# Nanobody substitutions against a Burkholderiaceae nucleoside 2-deoxyribosyltransferase

Target sequence, possibly one domain of the enzyme: MKLYLAGPMTGLSKLNLRAFHEEAARLRAMGYEIANPVEFNVDRNAGWQACMRVDIPELVKCDGVRMLGDWESSPDATLERHIAMKLGMKVEYARQMMV

Starting nanobody: QVQLVESGGGLVQAGGSLRLSCAASGSISNIYRMGWYRQAPGKERELVAAIDWFGDTDYADSVKGRFTISRDNAKNTVYLQMNSLKPEDTAVYYCNFREVGAGGSRYDTPAYWGKGTPVTVSS

Here is the predicted structure of the unmutated complex.
């Protein structure tokens, strides 16, 4: 089962990038195949549209999308969720640990 | 400057209905998510309902089937229809708008909050 990770990304604190890497490592240890956009968006000068042109093909190859914490603060993540929903992909949410 | 103005709160008996409205004043463009949050005394603010720029909705489990979020993009206004109200719904309700930043940024985007409208549901 292959999942795409969606959430707030570049230009945020290092904690957001760490959240992508940590979730990818956790899910891969559980046996998931993971498309992690921080691993394949390598052009630091790319604009939003160029990044999305890289991300969308990788998203649509997955079986589902996993929405990271604070995904609501990301216009990119809202678009990716919408695509996933319209394609009938699985949509999962990483819940904030609330106790 | 952008200000969010809530209306429609008040006192209602259990089983009753209220409709909340929130409108943005000032110039705001490219809103990608609008929502309602609530906070009861001594509790954390929690999501009640949200709607994004594609029309996809999110609801707290406790309100699913009873509350409906909707919007009027021409007026930059979001609504919350609250039916079958329970005493547990008593809280201050806040609206929240999220705008894509200047230049279409992929980064942190501004969020706007209303001042809140109190809702009291009596048994």
């Amino acid at each position: 089962m292959k999942l795409y990770l969606a959430g707030p990304m570049t230009g945020l604190s290092k904690l957001n990038l760490r959240a992508f890497h940590e979730e990818a490592a956790r899910l891969r240890a559980m046996g998931y195949e993971i498309a992690n956009p921080v691993e394949f968006n390598v052009d630091r000068n790319a604009g939003w549209q160029a990044c999305m042109r890289v991300d969308i093909p990788e998203l649509v190859k997955c079986d589902g999308v996993r929405m990271l914490g604070d995904w609501e603060s990301s216009p990119d993540a809202t678009l990716e969720r919408h695509i996933a929903m319209k394609l009938g992909m699985k949509v999962e949410y990483a819940r904030q640990m609330m106790v | 400057q952008v200000q969010l103005v809530e209306s429609g709160g008040g006192l209602v008996q259990a089983g009753g209905s209220l409709r909340l409205s929130c409108a943005a004043s000032g110039s705001i463009s490219n809103i990608y998510r609008m929502g309602w949050y609530r906070q009861a005394p001594g509790k954390e603010r929690e999501l009640v309902a949200a709607i994004d720029w594609f029309g996809d909705t999110d609801y707290a489990d406790s309100v699913k089937g009873r509350f409906t979020i909707s919007r009027d993009n021409a007026k930059n206004t979001v609504y919350l229809q609250m039916n079958s109200l329970k005493p547990e719904d008593t809280a201050v309700y806040y609206c929240n708008f999220r705008e894509v930043g200047a230049g279409g940024s992929r980064y942190d985007t501004p969020a706007y909050w209303g001042k809140g409208t109190p809702v009291t549901v009596s048994s």

The site is largely helical. The binder's CDR1 meets target Glu72 to Thr78, CDR2 follows the helix through Arg81 to Met85, and CDR3 reaches Pro75, Asp76, Trp48 and the Thr10 loop. Numbering is sequential along each chain, not by an antibody scheme.

All structures and binding outcomes are computed predictions, not measurements. Each candidate carries substitutions in the binder and is compared with the template, the best design so far.

## p.Phe54Gln

Phe54 in CDR2 packs against target Thr78, Leu79 and His82. With glutamine here, the predicted outcome is a large decline in binding. No reliable pose emerges, probably because a flexible amide cannot replace a ring on this partly hydrophobic helix face.

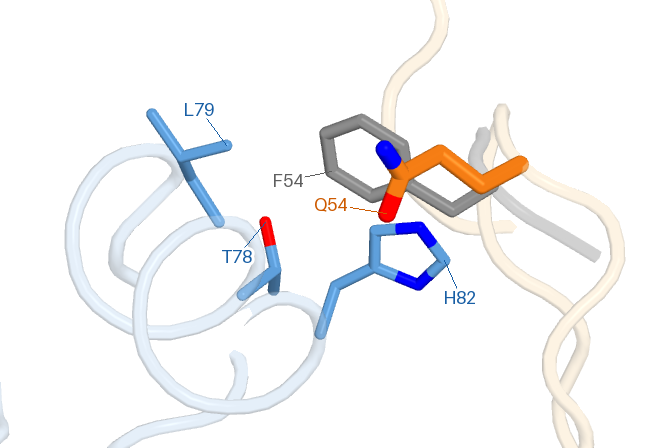
p.Phe54Gln on the template's pose, with the old side chain in gray, the new in orange, and target Thr78, Leu79 and His82 in blue. The close-ups each come from a single predicted structure, whose polar contacts are dashed; the description keeps to bonds found in a majority of the models.

## p.Phe54Gln and p.Gly104Val

The same substitution is paired with valine at CDR3 Gly104, which grazes target Trp48. Predicted affinity falls sharply. The pose is again uncertain, and valine evidently does not make up for the missing ring.

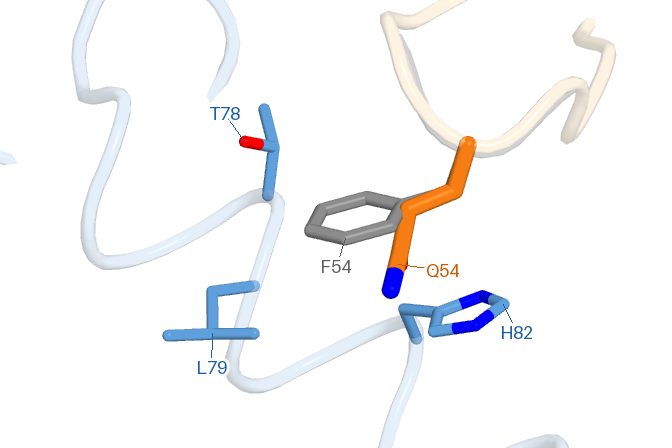
p.Phe54Gln on the template's pose, beside target Thr78, Leu79 and His82.

## p.Tyr32Ile, p.Tyr107Asn and p.Thr109Asn

Tyr32 in CDR1 hydrogen-bonds to the backbone of target Glu72 and Ser73 and packs on Ser73 to Pro75 and Thr78. In CDR3, Tyr107 touches target Thr10 and Gly11, and Thr109 touches Pro75. This sequence is predicted to bind more loosely. It has no dependable pose; lost aromatic packing may contribute, but the three effects cannot be separated.

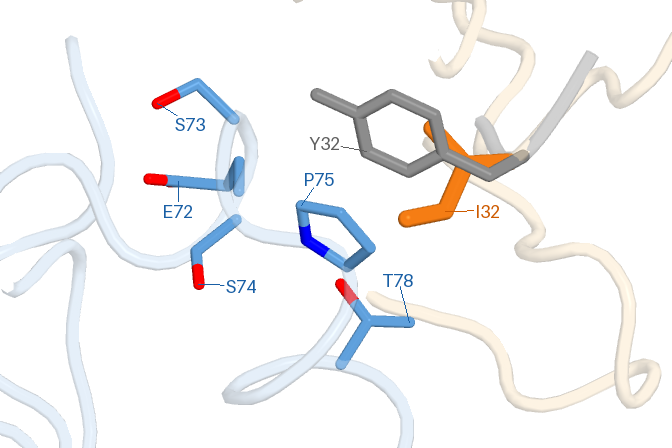
p.Tyr32Ile beside target Glu72 to Pro75 and Thr78.

## p.Tyr32Gln

Here only Tyr32 changes, on its patch around target Ser73 and Pro75. The binder ends up binding far worse in the model, and cannot be placed with confidence. Glutamine can still form hydrogen bonds, which suggests that the ring matters more than polarity.

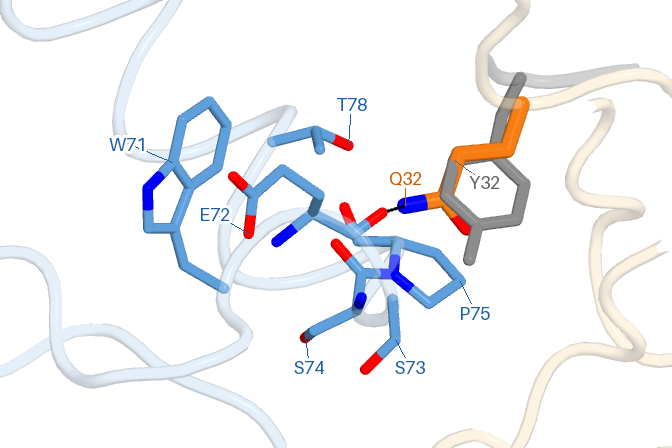
p.Tyr32Gln beside target Trp71 to Pro75 and Thr78.

## p.Pro110Tyr

Pro110 in CDR3 has no stable contact with the target. According to the model, tyrosine here likely enhances binding, and this candidate becomes the template. Tyr110 makes no lasting contact either, and binder Tyr107 leaves target Gly11. The contacts do not explain the gain, though removing proline may free the loop's backbone.

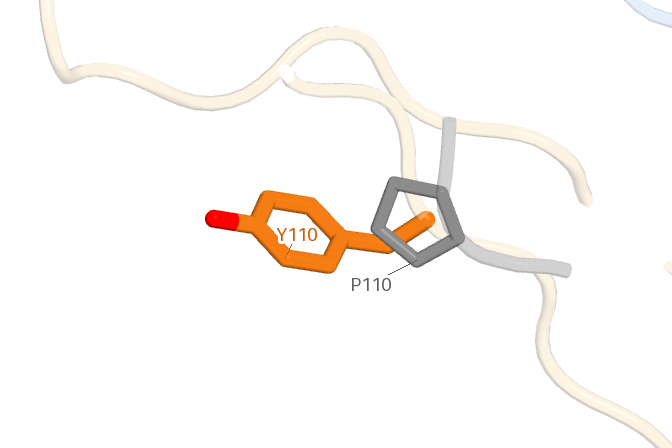
p.Pro110Tyr, with no target residue close enough to draw.

## p.Asp52Gly and p.Tyr107Phe

Asp52 in CDR2 forms a salt bridge with target Arg81, and Tyr107 now packs on target Thr10 and Trp48. The predicted result is a decline. The pose shifts: Gly52 has no stable partner, Phe107 moves to target Met9 and Leu12, and CDR1 loses contacts with Glu72 and Ser73. The missing salt bridge is a plausible cause, although neither substitution is isolated.

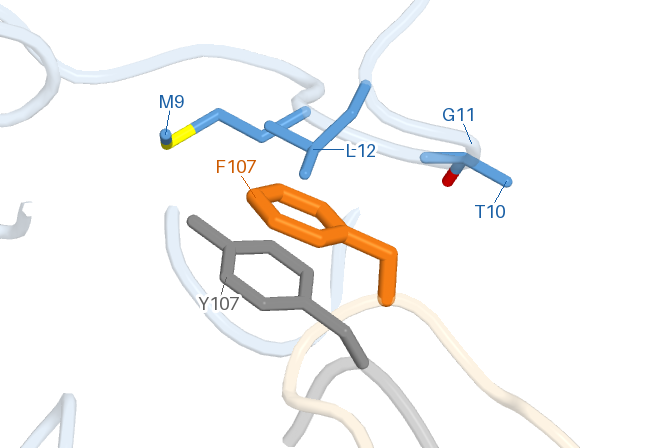
p.Tyr107Phe beside target Met9 to Leu12, with the old binder laid onto the new pose.

## p.Arg33Lys, p.Phe54Met and p.Arg106Thr

Arg33 in CDR1 packs on target Glu72, close to the like charge of Arg81. Phe54 covers target Leu79 and its neighbors, while Arg106 in CDR3 touches Trp48 and forms a salt bridge with Asp76. Computed affinity drops steeply. No credible pose results, and with all three CDRs altered, the cause is unresolved.

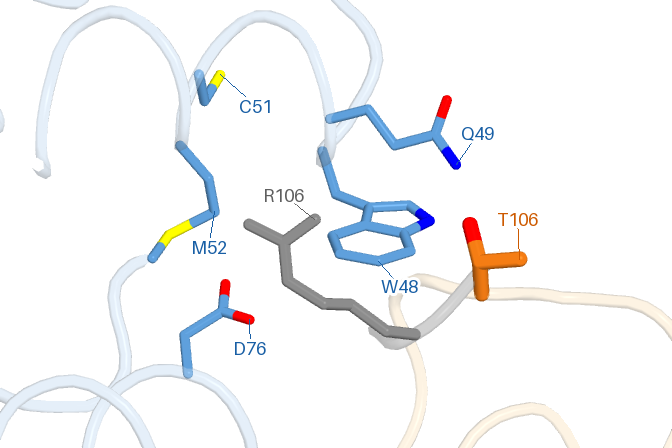
p.Arg106Thr on the template's pose, near target Trp48, Cys51 and Asp76.

## p.Arg33Lys

Alone, this substitution keeps the positive charge that lies against target Glu72. The sequence is predicted to bind much more loosely. Lys33 only brushes Glu72 and Ser73, the pose shifts, and binder Asp52 and Asp56 lose their bonds to target Arg81 and His82. Arginine's reach and flat guanidinium group apparently help seat the binder in a way that charge alone cannot.

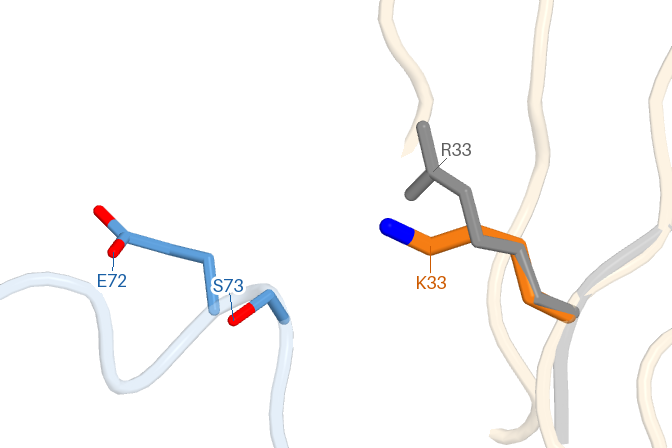
p.Arg33Lys beside target Glu72 and Ser73, with the old binder laid onto the new pose.

## p.Tyr32Trp and p.Phe54Gln

In this template, Tyr32 hydrogen-bonds to the backbone of target Ser73 and packs on Ser73 and Pro75; Phe54 retains its helix contacts. With both replaced, modelled binding ends up far worse, without a trustworthy pose. Gln54 was already damaging alone, so this says little about tryptophan.

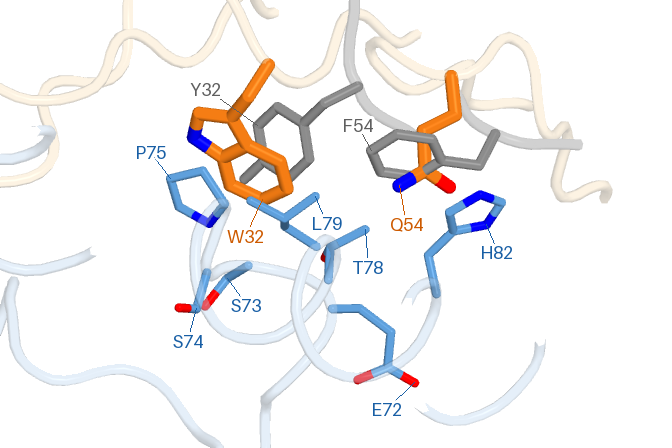
p.Tyr32Trp and p.Phe54Gln beside target Glu72 to Pro75, Thr78, Leu79 and His82.

## p.Trp53Phe and p.Arg106Asn

Trp53 in CDR2 packs on target Pro75 and hydrogen-bonds to Thr78, while Arg106 engages Trp48 and Asp76. The model indicates that this pair likely diminishes binding. Neither new residue holds a contact, and binder Tyr32 loses its packing on target Ser73, though Asp52 gains Thr78. The shorter side chains may simply fail to reach the surface.

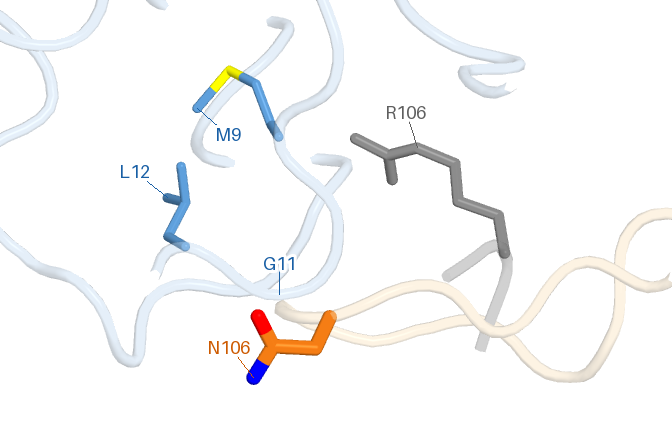
p.Arg106Asn near target Met9, Gly11 and Leu12, with the old binder laid onto the new pose.

## p.Arg33Tyr and p.Arg98Lys

Arg33 rests on target Glu72, and Arg98 in CDR3 lightly touches Glu72 and Ser73. The predicted outcome is a large decline. No pose is convincing, which fits a need for arginine at position 33, although Lys98 may also contribute.

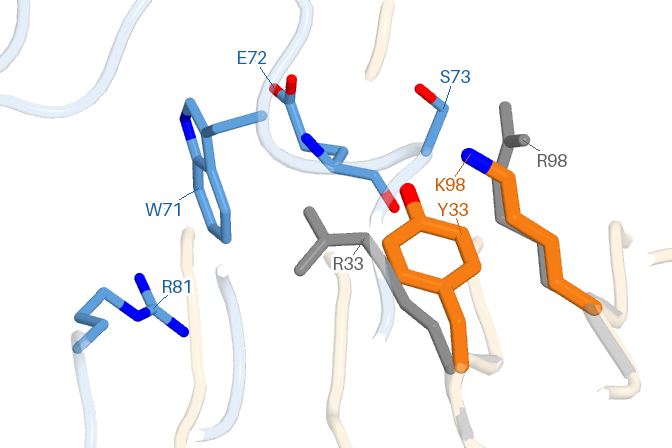
p.Arg33Tyr and p.Arg98Lys on the template's pose, near target Trp71, Glu72, Ser73 and Arg81.

## p.Tyr32Phe, p.Trp53Met and p.Arg106Gln

Tyr32 and Trp53 both pack on target Pro75 and hydrogen-bond to Ser73 and Thr78, respectively; Arg106 pairs with target Asp76. Predicted affinity rises, and all three substitutions enter the template.

Phe32 packs along target Ser73 to Pro75, Met53 grazes Pro75 and Thr78, and Gln106 lies on Trp48 and Pro75. Binder Arg33 gains target Trp71, and Asp52 gains Thr78. No single substitution can be credited, but the original hydrogen bonds and salt bridge appear dispensable in this combination. Glutamine, longer than asparagine or threonine, may preserve useful reach.

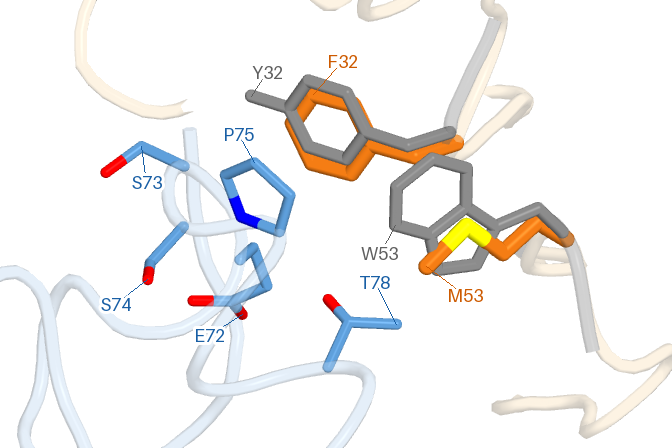
p.Tyr32Phe and p.Trp53Met beside target Glu72 to Pro75 and Thr78.

## p.Ala102Pro

Ala102 in CDR3 has no persistent target contact. The proline variant is predicted to bind about as tightly, so the template stays. Pro102 also lacks a partner, and binder Arg33 leaves target Trp71 at no evident cost.

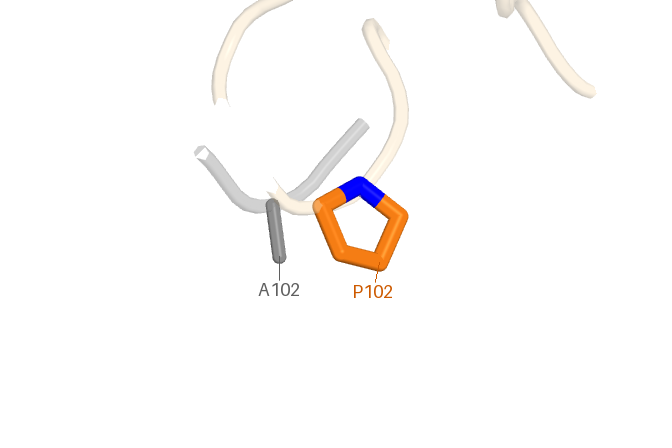
p.Ala102Pro, with no target residue close enough to draw.

## p.Ala111Ser

Ala111 in CDR3 likewise makes no stable contact. With serine, modelled binding ends up about as before, and the template is unchanged. Binder Arg33 again leaves target Trp71, while the added hydroxyl finds no lasting partner on the target.

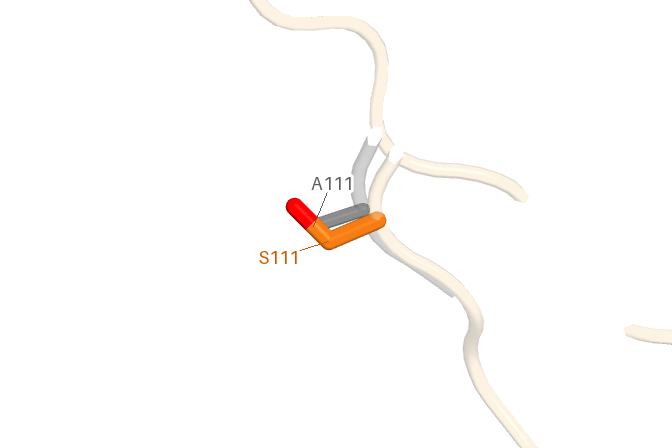
p.Ala111Ser, with no target residue close enough to draw.

## p.Asp52Asn

Asp52 packs on target Thr78 and forms a salt bridge with Arg81. By the model's account, asparagine likely diminishes binding greatly. Asn52 keeps the packing but loses the bridge, and the pose shifts. Binder Asp56 takes up target Arg81, Arg33 leaves Trp71 and Glu72, and Asp58 approaches the like-charged Glu72. Together with the glycine variant, this suggests that negative charge at position 52 holds the interface in register.

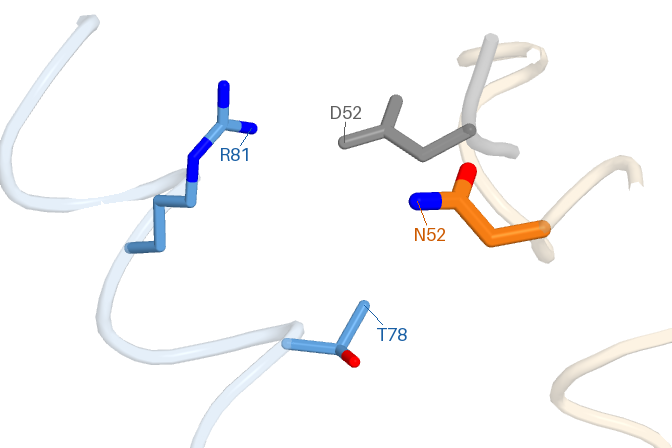
p.Asp52Asn beside target Thr78 and Arg81.

## p.Gly101Ile and p.Ala102Pro

Neither Gly101 nor Ala102 in CDR3 has a stable target contact. The predicted outcome is an improvement, and the pair joins the template.

The new residues also lack steady contacts, but their neighbors change partners. Binder Ser105 forms a backbone hydrogen bond with target Trp48, and Tyr107 packs on Pro75 and hydrogen-bonds to Asp76. Binder Gln106 leaves Trp48, and framework Tyr37 and Trp113 leave target Val99. Since proline alone was neutral, Ile101 probably shapes the loop, either by itself or together with Pro102.

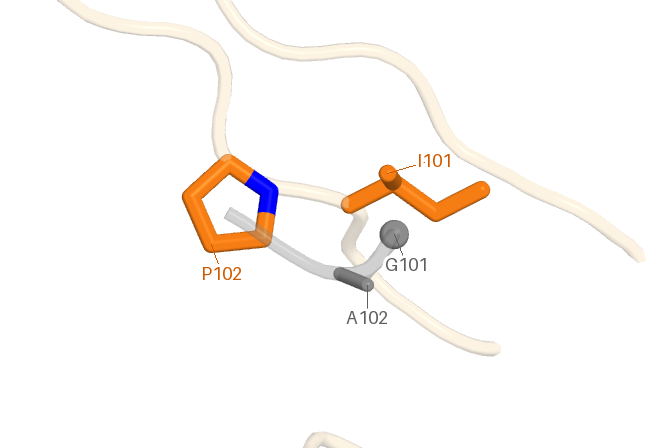
p.Gly101Ile and p.Ala102Pro, with no target residue close enough to draw.

## p.Asp58Asn

Asp58 in CDR2 packs on target Trp71 and forms a salt bridge with Arg81. With asparagine, predicted affinity falls sharply. Asn58 only skims both residues. Binder Arg33 gains a salt bridge to target Glu72, and Thr57 a backbone hydrogen bond to Arg81, but these apparently cannot replace the lost charge pair.

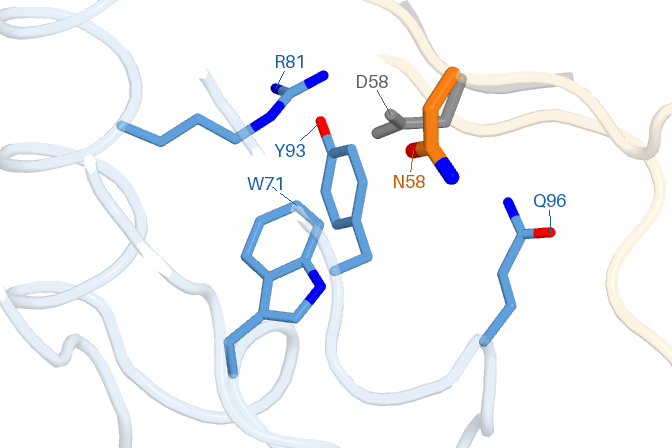
p.Asp58Asn near target Trp71, Arg81, Tyr93 and Gln96.

## The resulting design

The best design carries p.Tyr32Phe, p.Trp53Met, p.Gly101Ile, p.Ala102Pro, p.Arg106Gln and p.Pro110Tyr. It is predicted to bind far better than the starting nanobody, with moderate confidence in the interface.

Final sequence: QVQLVESGGGLVQAGGSLRLSCAASGSISNIFRMGWYRQAPGKERELVAAIDMFGDTDYADSVKGRFTISRDNAKNTVYLQMNSLKPEDTAVYYCNFREVIPGGSQYDTYAYWGKGTPVTVSS

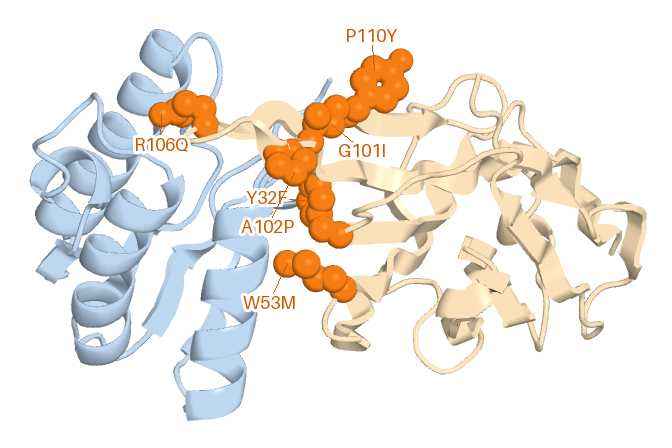
The final complex, with the target in pale blue, the binder in pale orange, and side chains that differ from the start as orange spheres.

## What the target wants

The predictions favor negative charge at binder positions 52 and 58, both paired with target Arg81, and arginine at 33 against target Glu72. They favor phenylalanine at 54 over target Thr78, Leu79 and His82, and a ring at 32 over Ser73 to Pro75, where the hydroxyl appears optional. Binder Asp56 also contacts target His82 and Met85, but is never varied.

CDR3 appears to benefit from substitutions outside the contact surface, such as Tyr110 and Ile101 with Pro102. In the best design, binder Tyr107 lies against target Thr10, Trp48, Pro75 and Asp76, while Ser105 and Gln106 bond to the target backbone at Trp48 and Ala46. Met53 and Gln106 are supported only in combination with Phe32.

The predictions argue against glutamine at 32 or 54 and against seemingly conservative swaps at the charged positions: lysine at 33, or asparagine at 52 or 58.